# Nanobody mutants against a DUF1652 domain-containing protein

The target is a DUF1652 domain-containing protein from Pseudomonas caspiana.

Target sequence: MYSKPDIQRVLETAFLPSRCECAIGVSDNFSVKLINPESGDIELYVTGIAFSELSTSRSIARLVLSLKEQRDLMGKMELSMKRLG

Starting nanobody, the first reference: QVQLQESGGGLVQAGGSLRLSCAASGSISILDRMDWDRQAPGKQRELVATIKDDGSTKYADSVKGRFTISRDNAKNTVYLQMNSLKPEDTAVYYCNAADKTDRGYWIVYWGQGTQVTVSS

Predicted starting complex, target first:
């Protein structure tokens, strides 16, 4: 059985060595901040994650992979914007 | 708080067309960037098309000439016109929005995705 505190602990552990600040809001959304452990800078902040994505171990593993891929894509987007501008 | 809602997905035969829509609600600011990504079974999520608030666009090579992204800034809505669809375009299509904060980092808002299935 997965409680909200248990889900938060799983996600925070899954993003080591980066720090993960996870928030479970009252409005059916979930957010994740990934933070560089050395500088303290925010590497990625994603919101709008549906609580249904947190219902099983498989959905949580898929979420972790998707967040890691989003971080990579944001790095590519930042480079593209710099080249365009 | 920004929320994204995709629509327009479905089943279509190869060579057909679909138009996806993504409406952003809850924000009063114009978002810097709106994107479509897709994830096919067994594949990584990939950027398909992006549009900036100034109207400039970029496309993945695999969709150039077939897909067109457009945006209505007044409605914070982005569209993806998909023509000449192939079975390889079968995927869940996600709308994303990104806003660069005054503190210098990106906030990314995820939609829940819409399924596009292209049969041969």
């Amino acid at each position: 059985m997965y409680s909200k505190p248990d889900i938060q602990r799983v996600l925070e552990t899954a993003f080591l060595p980066s720090r993960c600040e996870c928030a479970i809001g009252v409005s059916d959304n979930f957010s994740v901040k990934l933070i560089n452990p050395e500088s303290g800078d925010i590497e990625l902040y994603v919101t709008g994650i549906a609580f249904s994505e947190l219902s099983t171990s498989r959905s949580i593993a898929r979420l972790v992979l998707s967040l890691k891929e989003q971080r990579d894509l944001m790095g590519k987007m930042e480079l593209s914007m710099k080249r365009l501008g | 708080q920004v929320q994204l809602q995709e629509s327009g997905g479905g089943l279509v035969q190869a060579g057909g067309s679909l138009r996806l829509s993504c409406a952003a609600s809850g924000s009063i600011s114009i978002l810097d960037r709106m994107d479509w990504d897709r994830q096919a079974p067994g594949k990584q999520r990939e950027l398909v098309a992006t549009i900036k608030d100034d109207g400039s666009t970029k496309y993945a090579d695999s969709v150039k000439g077939r897909f067109t992204i457009s945006r209505d800034n007044a409605k914070n809505t982005v569209y993806l016109q998909m023509n000449s669809l192939k079975p390889e375009d079968t995927a869940v299509y996600y709308c994303n929005a990104a806003d660069k904060t005054d503190r210098g980092y990106w906030i990314v808002y995820w939609g829940q995705g819409t399924q596009v299935t292209v049969s041969s």

All structures and binding effects described here are computed predictions, not laboratory results. Residues are numbered sequentially along each chain shown, not by an antibody numbering scheme.

1. The first mutant carries p.Val108Tyr, in CDR3 of the nanobody. It is expected to be a much weaker binder than the starting design, which remains the reference. In the reference, Val108 does two jobs: its backbone hydrogen-bonds with Tyr45 and Thr47 on a target strand, and its small side chain rests against Gln70 and Met74 on a target helix. With tyrosine there, the model finds no reliable placement for the nanobody. A likely reason is size, since tyrosine is far bulkier than valine and this side chain is enclosed by target residues.

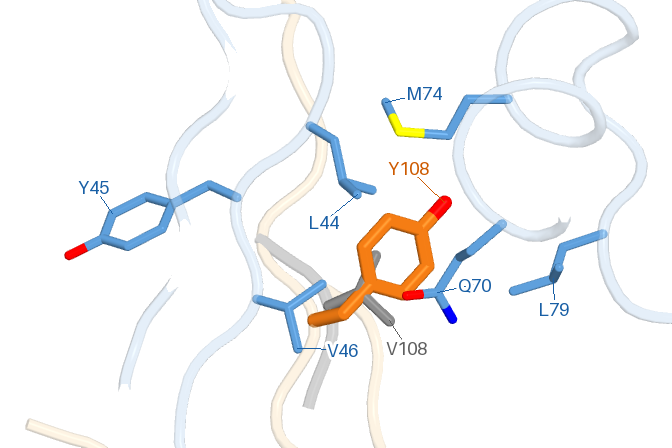
Close-up of p.Val108Tyr, with the old side chain in gray, the new one in orange and target residues, including Tyr45, Gln70 and Met74, in blue. Here and below, any dashes link polar atoms that lie close in one sampled model; a bond that most other predictions lack is treated as absent in the text.

2. The second mutant combines p.Asp35Gly in CDR1 with p.Asp53Asn in CDR2. It is expected to be a stronger binder than the reference, and both mutations are carried forward. Neither position has a steady contact with the target, before or after the change. The one recorded gain lies elsewhere, where the nanobody's framework residue Gln44 now rests against Leu65 on a target helix. Each mutation removes a negative charge from the nanobody, but the contacts do not explain why that would help, and the pair was not separated, so neither mutation can be given the credit.

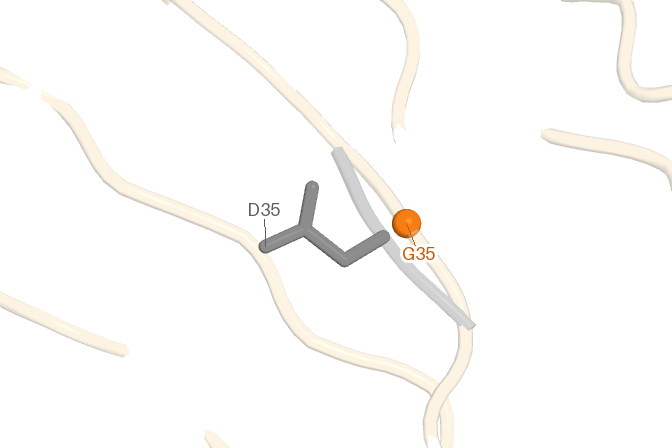
Close-up of p.Asp35Gly, with the old nanobody laid onto the new pose and no target residue close enough to be drawn.

3. Next come p.Tyr105Glu and p.Tyr109Lys, both in CDR3. The double mutant is expected to be a much weaker binder, and the reference stands. Tyr105 normally lies against Ile42, in a target loop, and Tyr45, on the neighboring strand, while Tyr109 makes only marginal contact with Thr47. The model no longer gives a trustworthy pose once both are replaced. Putting a charged glutamate where an aromatic ring had met a largely nonpolar patch probably costs binding, although this mutant alone cannot say how much of the loss belongs to Lys109.

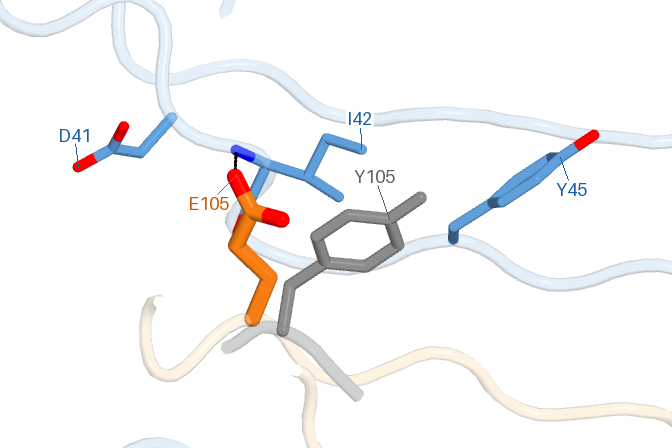
Close-up of p.Tyr105Glu, with the target's Asp41, Ile42 and Tyr45 drawn.

4. The same two CDR3 positions change again in this mutant, now to p.Tyr105Arg and p.Tyr109Gln. Compared with the reference, it too is expected to be a much weaker binder, and it is set aside. The contacts at stake are those of Tyr105 with the target's Ile42 and Tyr45, and the slight touch of Tyr109 on Thr47. Again no dependable pose emerges. Arginine carries the opposite charge to glutamate, so a plausible reading is that charge of either sign suits the Ile42 and Tyr45 patch poorly. The effect of Gln109 remains mixed in with that of Arg105.

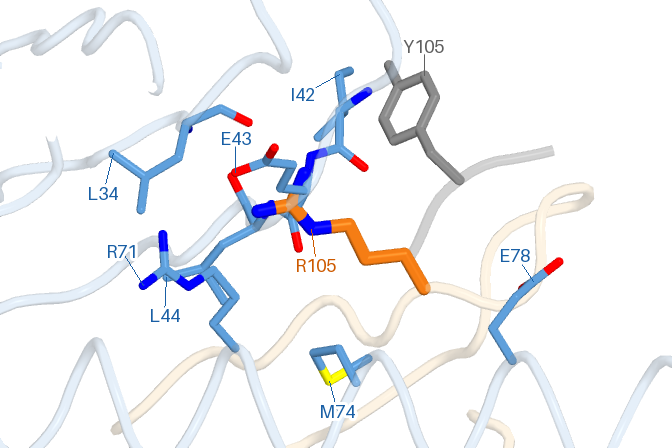
Close-up of p.Tyr105Arg, laid onto the earlier design's pose, with target residues including Ile42, Leu44 and Met74 drawn.

5. Here p.Tyr105Glu is tried alone, with Tyr109 left in place. The mutant is expected to be a much weaker binder than the reference, which is kept. Tyr105 is again the residue that covers Ile42 and Tyr45 of the target, and the model cannot place the glutamate version with any certainty. This single mutation isolates what the third mutant left open: glutamate at position 105 is enough for a large predicted loss, without any change at 109. The inference is the same, that a charged, non-aromatic side chain is a poor replacement for tyrosine on this patch.

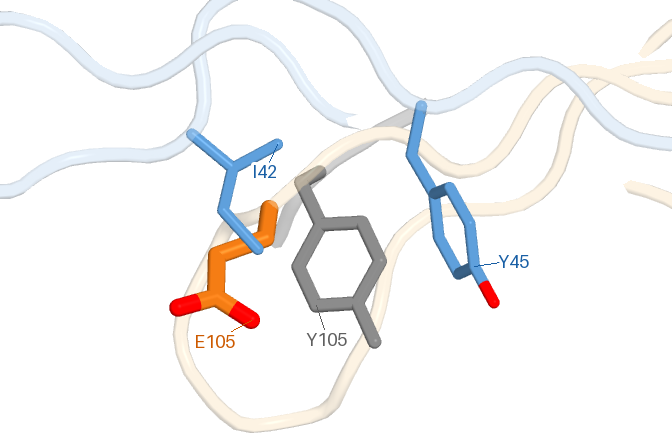
Close-up of p.Tyr105Glu as a single mutation, with the target's Ile42 and Tyr45 drawn.

6. This mutant pairs p.Arg33Asn in CDR1 with p.Val108Thr in CDR3. It is expected to be a much weaker binder, so neither mutation is kept. In the reference, Arg33 lies against Met77 on a target helix. Val108 keeps its backbone hydrogen bonds with Tyr45 and Thr47, and its side chain touches Val46, Gln70 and Met74. The mutant has no pose the model can support. Threonine is close to valine in size but adds a polar hydroxyl, which may be unwelcome beside Val46 and Met74. Asparagine is also polar, and the two effects cannot be told apart.

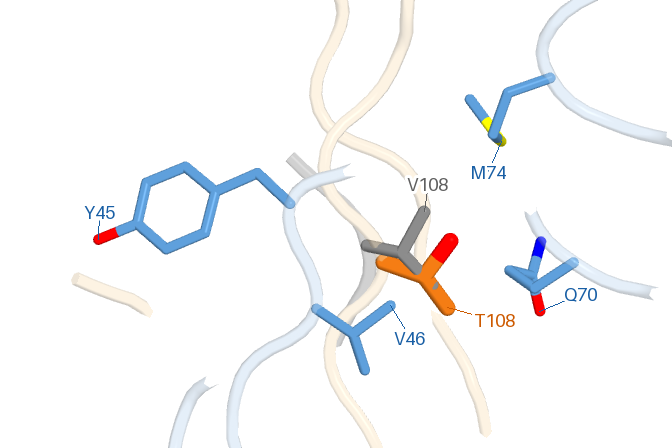
Close-up of p.Val108Thr, laid onto the earlier design's pose, with the target's Tyr45, Val46, Gln70 and Met74 drawn.

7. A single CDR1 mutation follows, p.Arg33Ala. The model expects a stronger binder than the reference, and Ala33 is carried forward. The residue touches the target's Met77 both before and after, so the contact survives the loss of the long, charged side chain. Other parts of the nanobody gain contacts: Gln44 rests against Arg62, Lys52 in CDR2 hydrogen-bonds to Ser80, and Ala98 in CDR3 meets Met74. Contact between Gln112 and the target's Ala50 is lost. A small nonpolar side chain probably suits Met77 better than a charged one.

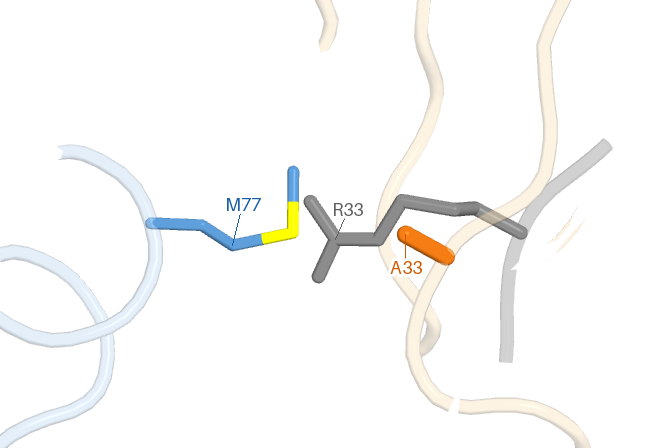
Close-up of p.Arg33Ala, with the target's Met77 drawn.

8. Position 108 in CDR3 is revisited with p.Val108Phe. This mutant is expected to be a much weaker binder, and the reference is unchanged. Phenylalanine preserves the backbone hydrogen bonds with Tyr45 and Thr47, still touches Val46, Gln70 and Met74, and even adds Leu44. However, the whole pose shifts. Ala33 loses Met77, and Gln44 loses both its contact with the side of Arg62 and its hydrogen bond to that residue's backbone. Phenylalanine is nonpolar, so polarity is not the issue here; its extra bulk is the likelier problem, with contacts gained locally and lost elsewhere.

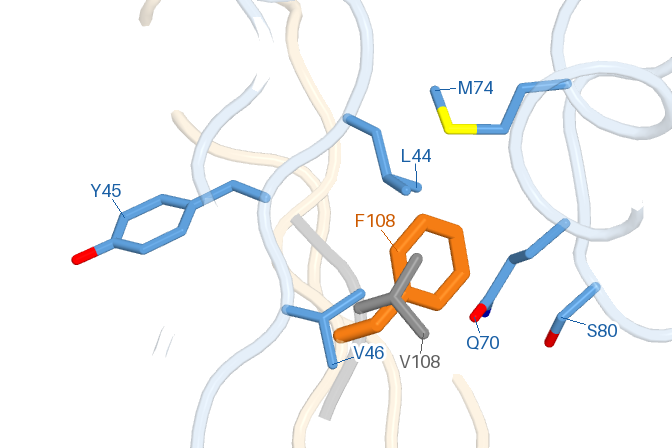
Close-up of p.Val108Phe, with target residues including Leu44, Val46, Gln70 and Met74 drawn.

9. Two CDR3 mutations are combined in the next mutant, p.Ala98Pro and p.Tyr109Arg. The prediction is of a much weaker binder than the reference, and neither change is adopted. Ala98 had been resting against Met74 on the target helix, and Tyr109 against Thr47 on the strand. With both replaced, the model offers no pose worth trusting. Proline restricts the backbone and arginine introduces a charge, so either could plausibly disturb the loop. Nothing here shows which one matters more.

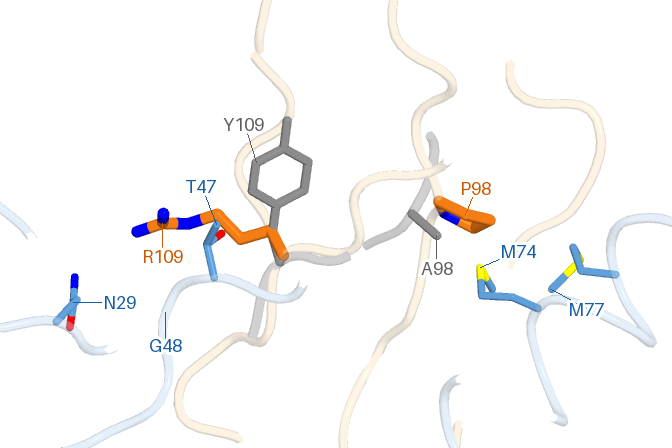
Close-up of p.Tyr109Arg and p.Ala98Pro, with target residues including Thr47, Met74 and Met77 drawn.

10. The mutations p.Ala33Ile, in CDR1, and p.Tyr105Leu, in CDR3, are made together. The resulting mutant is expected to be a much weaker binder, and the reference holds. Ala33 had touched the target's Met77, while Tyr105 had covered Ile42 and Tyr45. Neither new side chain can be placed with confidence. Both are nonpolar, so added polarity cannot be to blame. Leucine lacks tyrosine's aromatic ring and isoleucine is larger than alanine, and either difference may contribute.

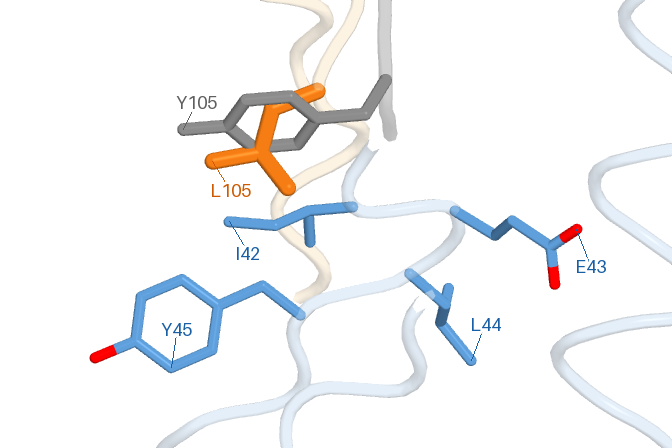
Close-up of p.Tyr105Leu, with the target's Ile42, Glu43, Leu44 and Tyr45 drawn.

11. In this mutant, p.Tyr109Ser is the only change, near the end of CDR3. It is expected to bind about as well as the reference, and it is not carried forward. Tyr109 had rested against the target's Thr47; Ser109 hydrogen-bonds to that same residue instead. Val108 next door loses its contact with Val46. The exchange of a broad contact for a polar one seems roughly even, which suggests that a large aromatic side chain is not essential at 109.

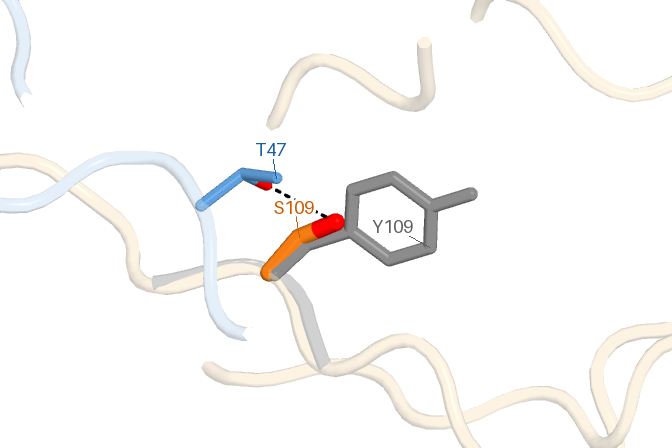
Close-up of p.Tyr109Ser, with the target's Thr47 drawn.

12. Two neighboring CDR1 mutations, p.Leu31Phe and p.Asp32Tyr, are introduced together. The mutant is expected to be a stronger binder than the reference, and both mutations are carried forward. Position 31 has no steady target contact in either version. At position 32, aspartate had touched only Met81, whereas tyrosine reaches both Met77 and Met81 on the target helix. Some contacts disappear: Lys100 no longer rests against Glu78, though their salt bridge remains, and Val108 loses Val46. An aromatic ring is a natural partner for methionines, more so than a charged aspartate, but Phe31 may also contribute.

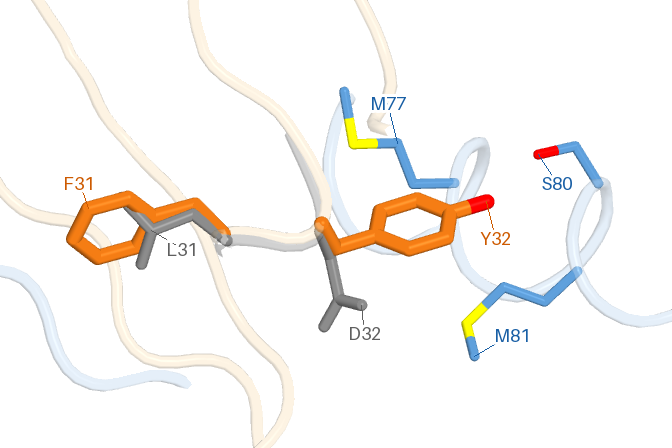
Close-up of p.Asp32Tyr and p.Leu31Phe, with the target's Met77, Ser80 and Met81 drawn.

13. This mutant replaces two adjacent CDR3 residues through p.Trp106Ile and p.Ile107Leu. It is expected to be a much weaker binder than the reference, which stays in place. Trp106 is heavily engaged: it lies against Met74, Met77 and Met81, hydrogen-bonds to Glu78, and pairs through its backbone with Tyr45. Ile107 also rests against Tyr45. The mutant yields no credible pose. Isoleucine has neither tryptophan's broad aromatic surface nor a side chain able to hydrogen-bond, which may explain much of the loss, though Leu107 changed at the same time.

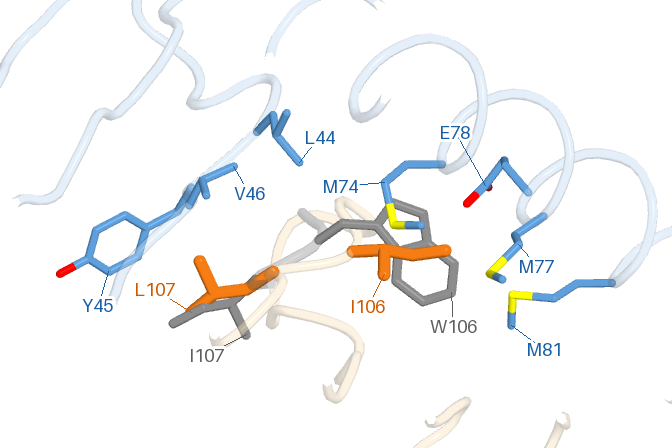
Close-up of p.Trp106Ile and p.Ile107Leu, laid onto the earlier design's pose, with target residues including Tyr45, Met74, Met77, Glu78 and Met81 drawn.

14. Position 105 in CDR3 changes once more, through p.Tyr105Trp. This time a weaker binder is expected, by a plain margin, and the mutation is not kept. Tyr105 contacts both Ile42 and Tyr45 of the target; Trp105 keeps Ile42 but loses Tyr45. The aromatic character is retained, so the larger size of tryptophan is the probable reason that the fit is poorer.

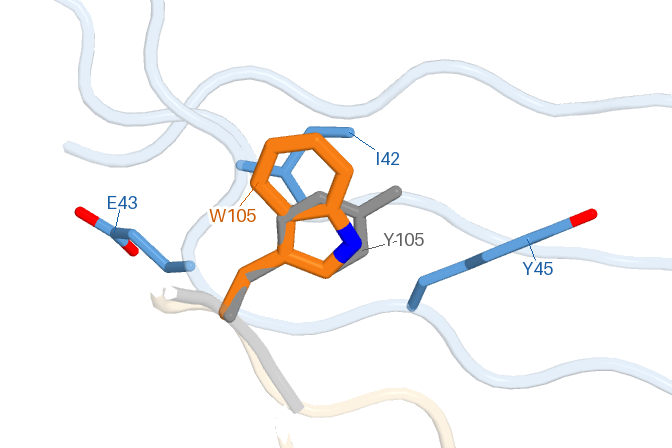
Close-up of p.Tyr105Trp, with the target's Ile42, Glu43 and Tyr45 drawn.

15. The CDR3 mutations p.Lys100Arg and p.Ile107Leu are paired here. Little change is expected in binding, and the reference is retained. Arg100 keeps the salt bridge with Glu78 and the contact with Met81 that Lys100 had made, and Leu107 still rests against Tyr45. Both substitutions are conservative, one preserving positive charge and the other a nonpolar side chain. Since Leu107 is tolerated in this pairing, Trp106Ile becomes the likelier source of the loss in the thirteenth mutant, although that remains an inference.

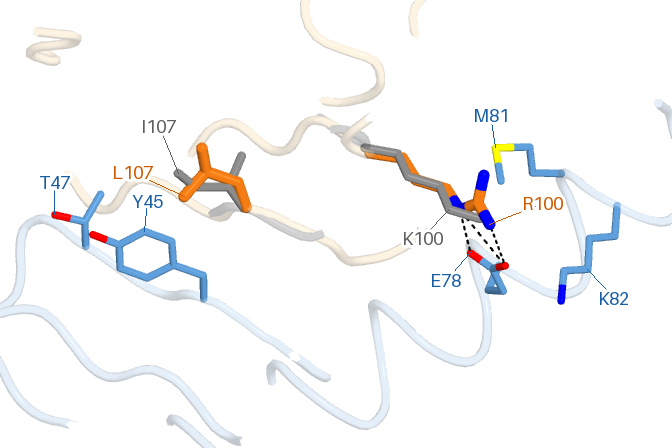
Close-up of p.Lys100Arg and p.Ile107Leu, with target residues including Tyr45, Glu78 and Met81 drawn.

16. In CDR1, p.Tyr32Phe removes only a hydroxyl group. The mutant is expected to match the reference in binding, and the reference keeps Tyr32. Phenylalanine touches the same two target residues, Met77 and Met81, as tyrosine did. The hydroxyl therefore appears to add little, and the aromatic ring seems to be the useful part of the side chain.

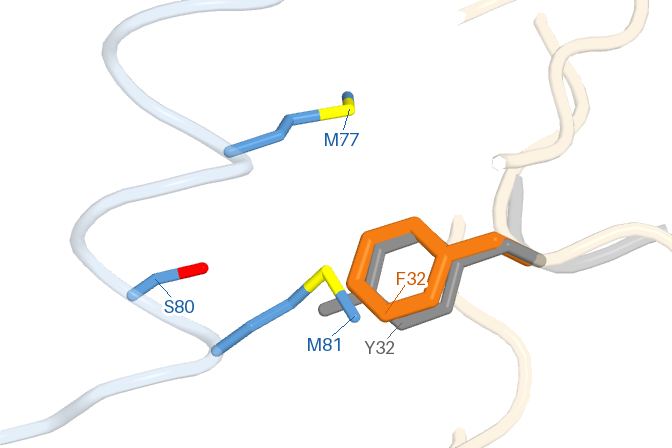
Close-up of p.Tyr32Phe, with the target's Met77, Ser80 and Met81 drawn.

The overall best design is the twelfth mutant, which carries p.Leu31Phe, p.Asp32Tyr, p.Arg33Ala, p.Asp35Gly and p.Asp53Asn. It is expected to be a much stronger binder than the starting nanobody.

Final nanobody: QVQLQESGGGLVQAGGSLRLSCAASGSISIFYAMGWDRQAPGKQRELVATIKNDGSTKYADSVKGRFTISRDNAKNTVYLQMNSLKPEDTAVYYCNAADKTDRGYWIVYWGQGTQVTVSS

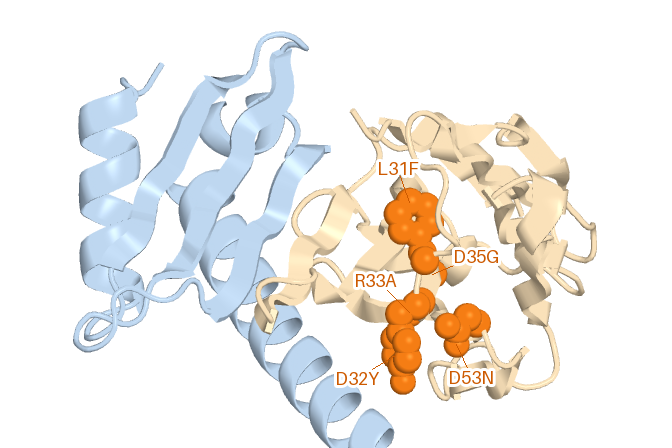
The whole final complex, with the target in pale blue, the nanobody in pale orange and the side chains that differ from the start as orange spheres.

What this target wants, as far as the predictions go, is a CDR3 that runs along its strand at Tyr45 to Thr47 while aromatic and small nonpolar side chains cover the methionines of its helix. The predictions favor keeping tyrosine at 105, against Ile42 and Tyr45. Glutamate and tryptophan each lose there alone, and arginine and leucine lose in pairs. Valine is favored at 108: tyrosine and phenylalanine are too large to be accommodated well, and threonine fails in a pair. Trp106 is best left alone, since it serves Met74, Met77, Met81 and Glu78 at once, though its replacement was tested only alongside Leu107.

In CDR1, the predictions favor an aromatic residue at 32, where tyrosine and phenylalanine look equivalent against Met77 and Met81; how much of the original gain came from Phe31 is unresolved. Alanine is preferred to arginine at 33, while asparagine and isoleucine there appear only in losing pairs. A positive charge at 100 pairs with Glu78, and lysine or arginine appears to serve. Position 107 accepts isoleucine or leucine.

Position 109 is more forgiving, since serine matches tyrosine, but lysine, glutamine and arginine have been seen only in losing combinations. Proline at 98 carries the same doubt. Removing the aspartates at 35 and 53 is favored as a pair, for reasons the contacts do not reveal. Trp110 and Gln44 make several contacts in the final model, with Trp110 reaching Val46, Thr47 and Gln70 among others, but neither was varied, so their importance is untested. The clearest things to avoid are a glutamate at 105 and a bulky side chain at 108.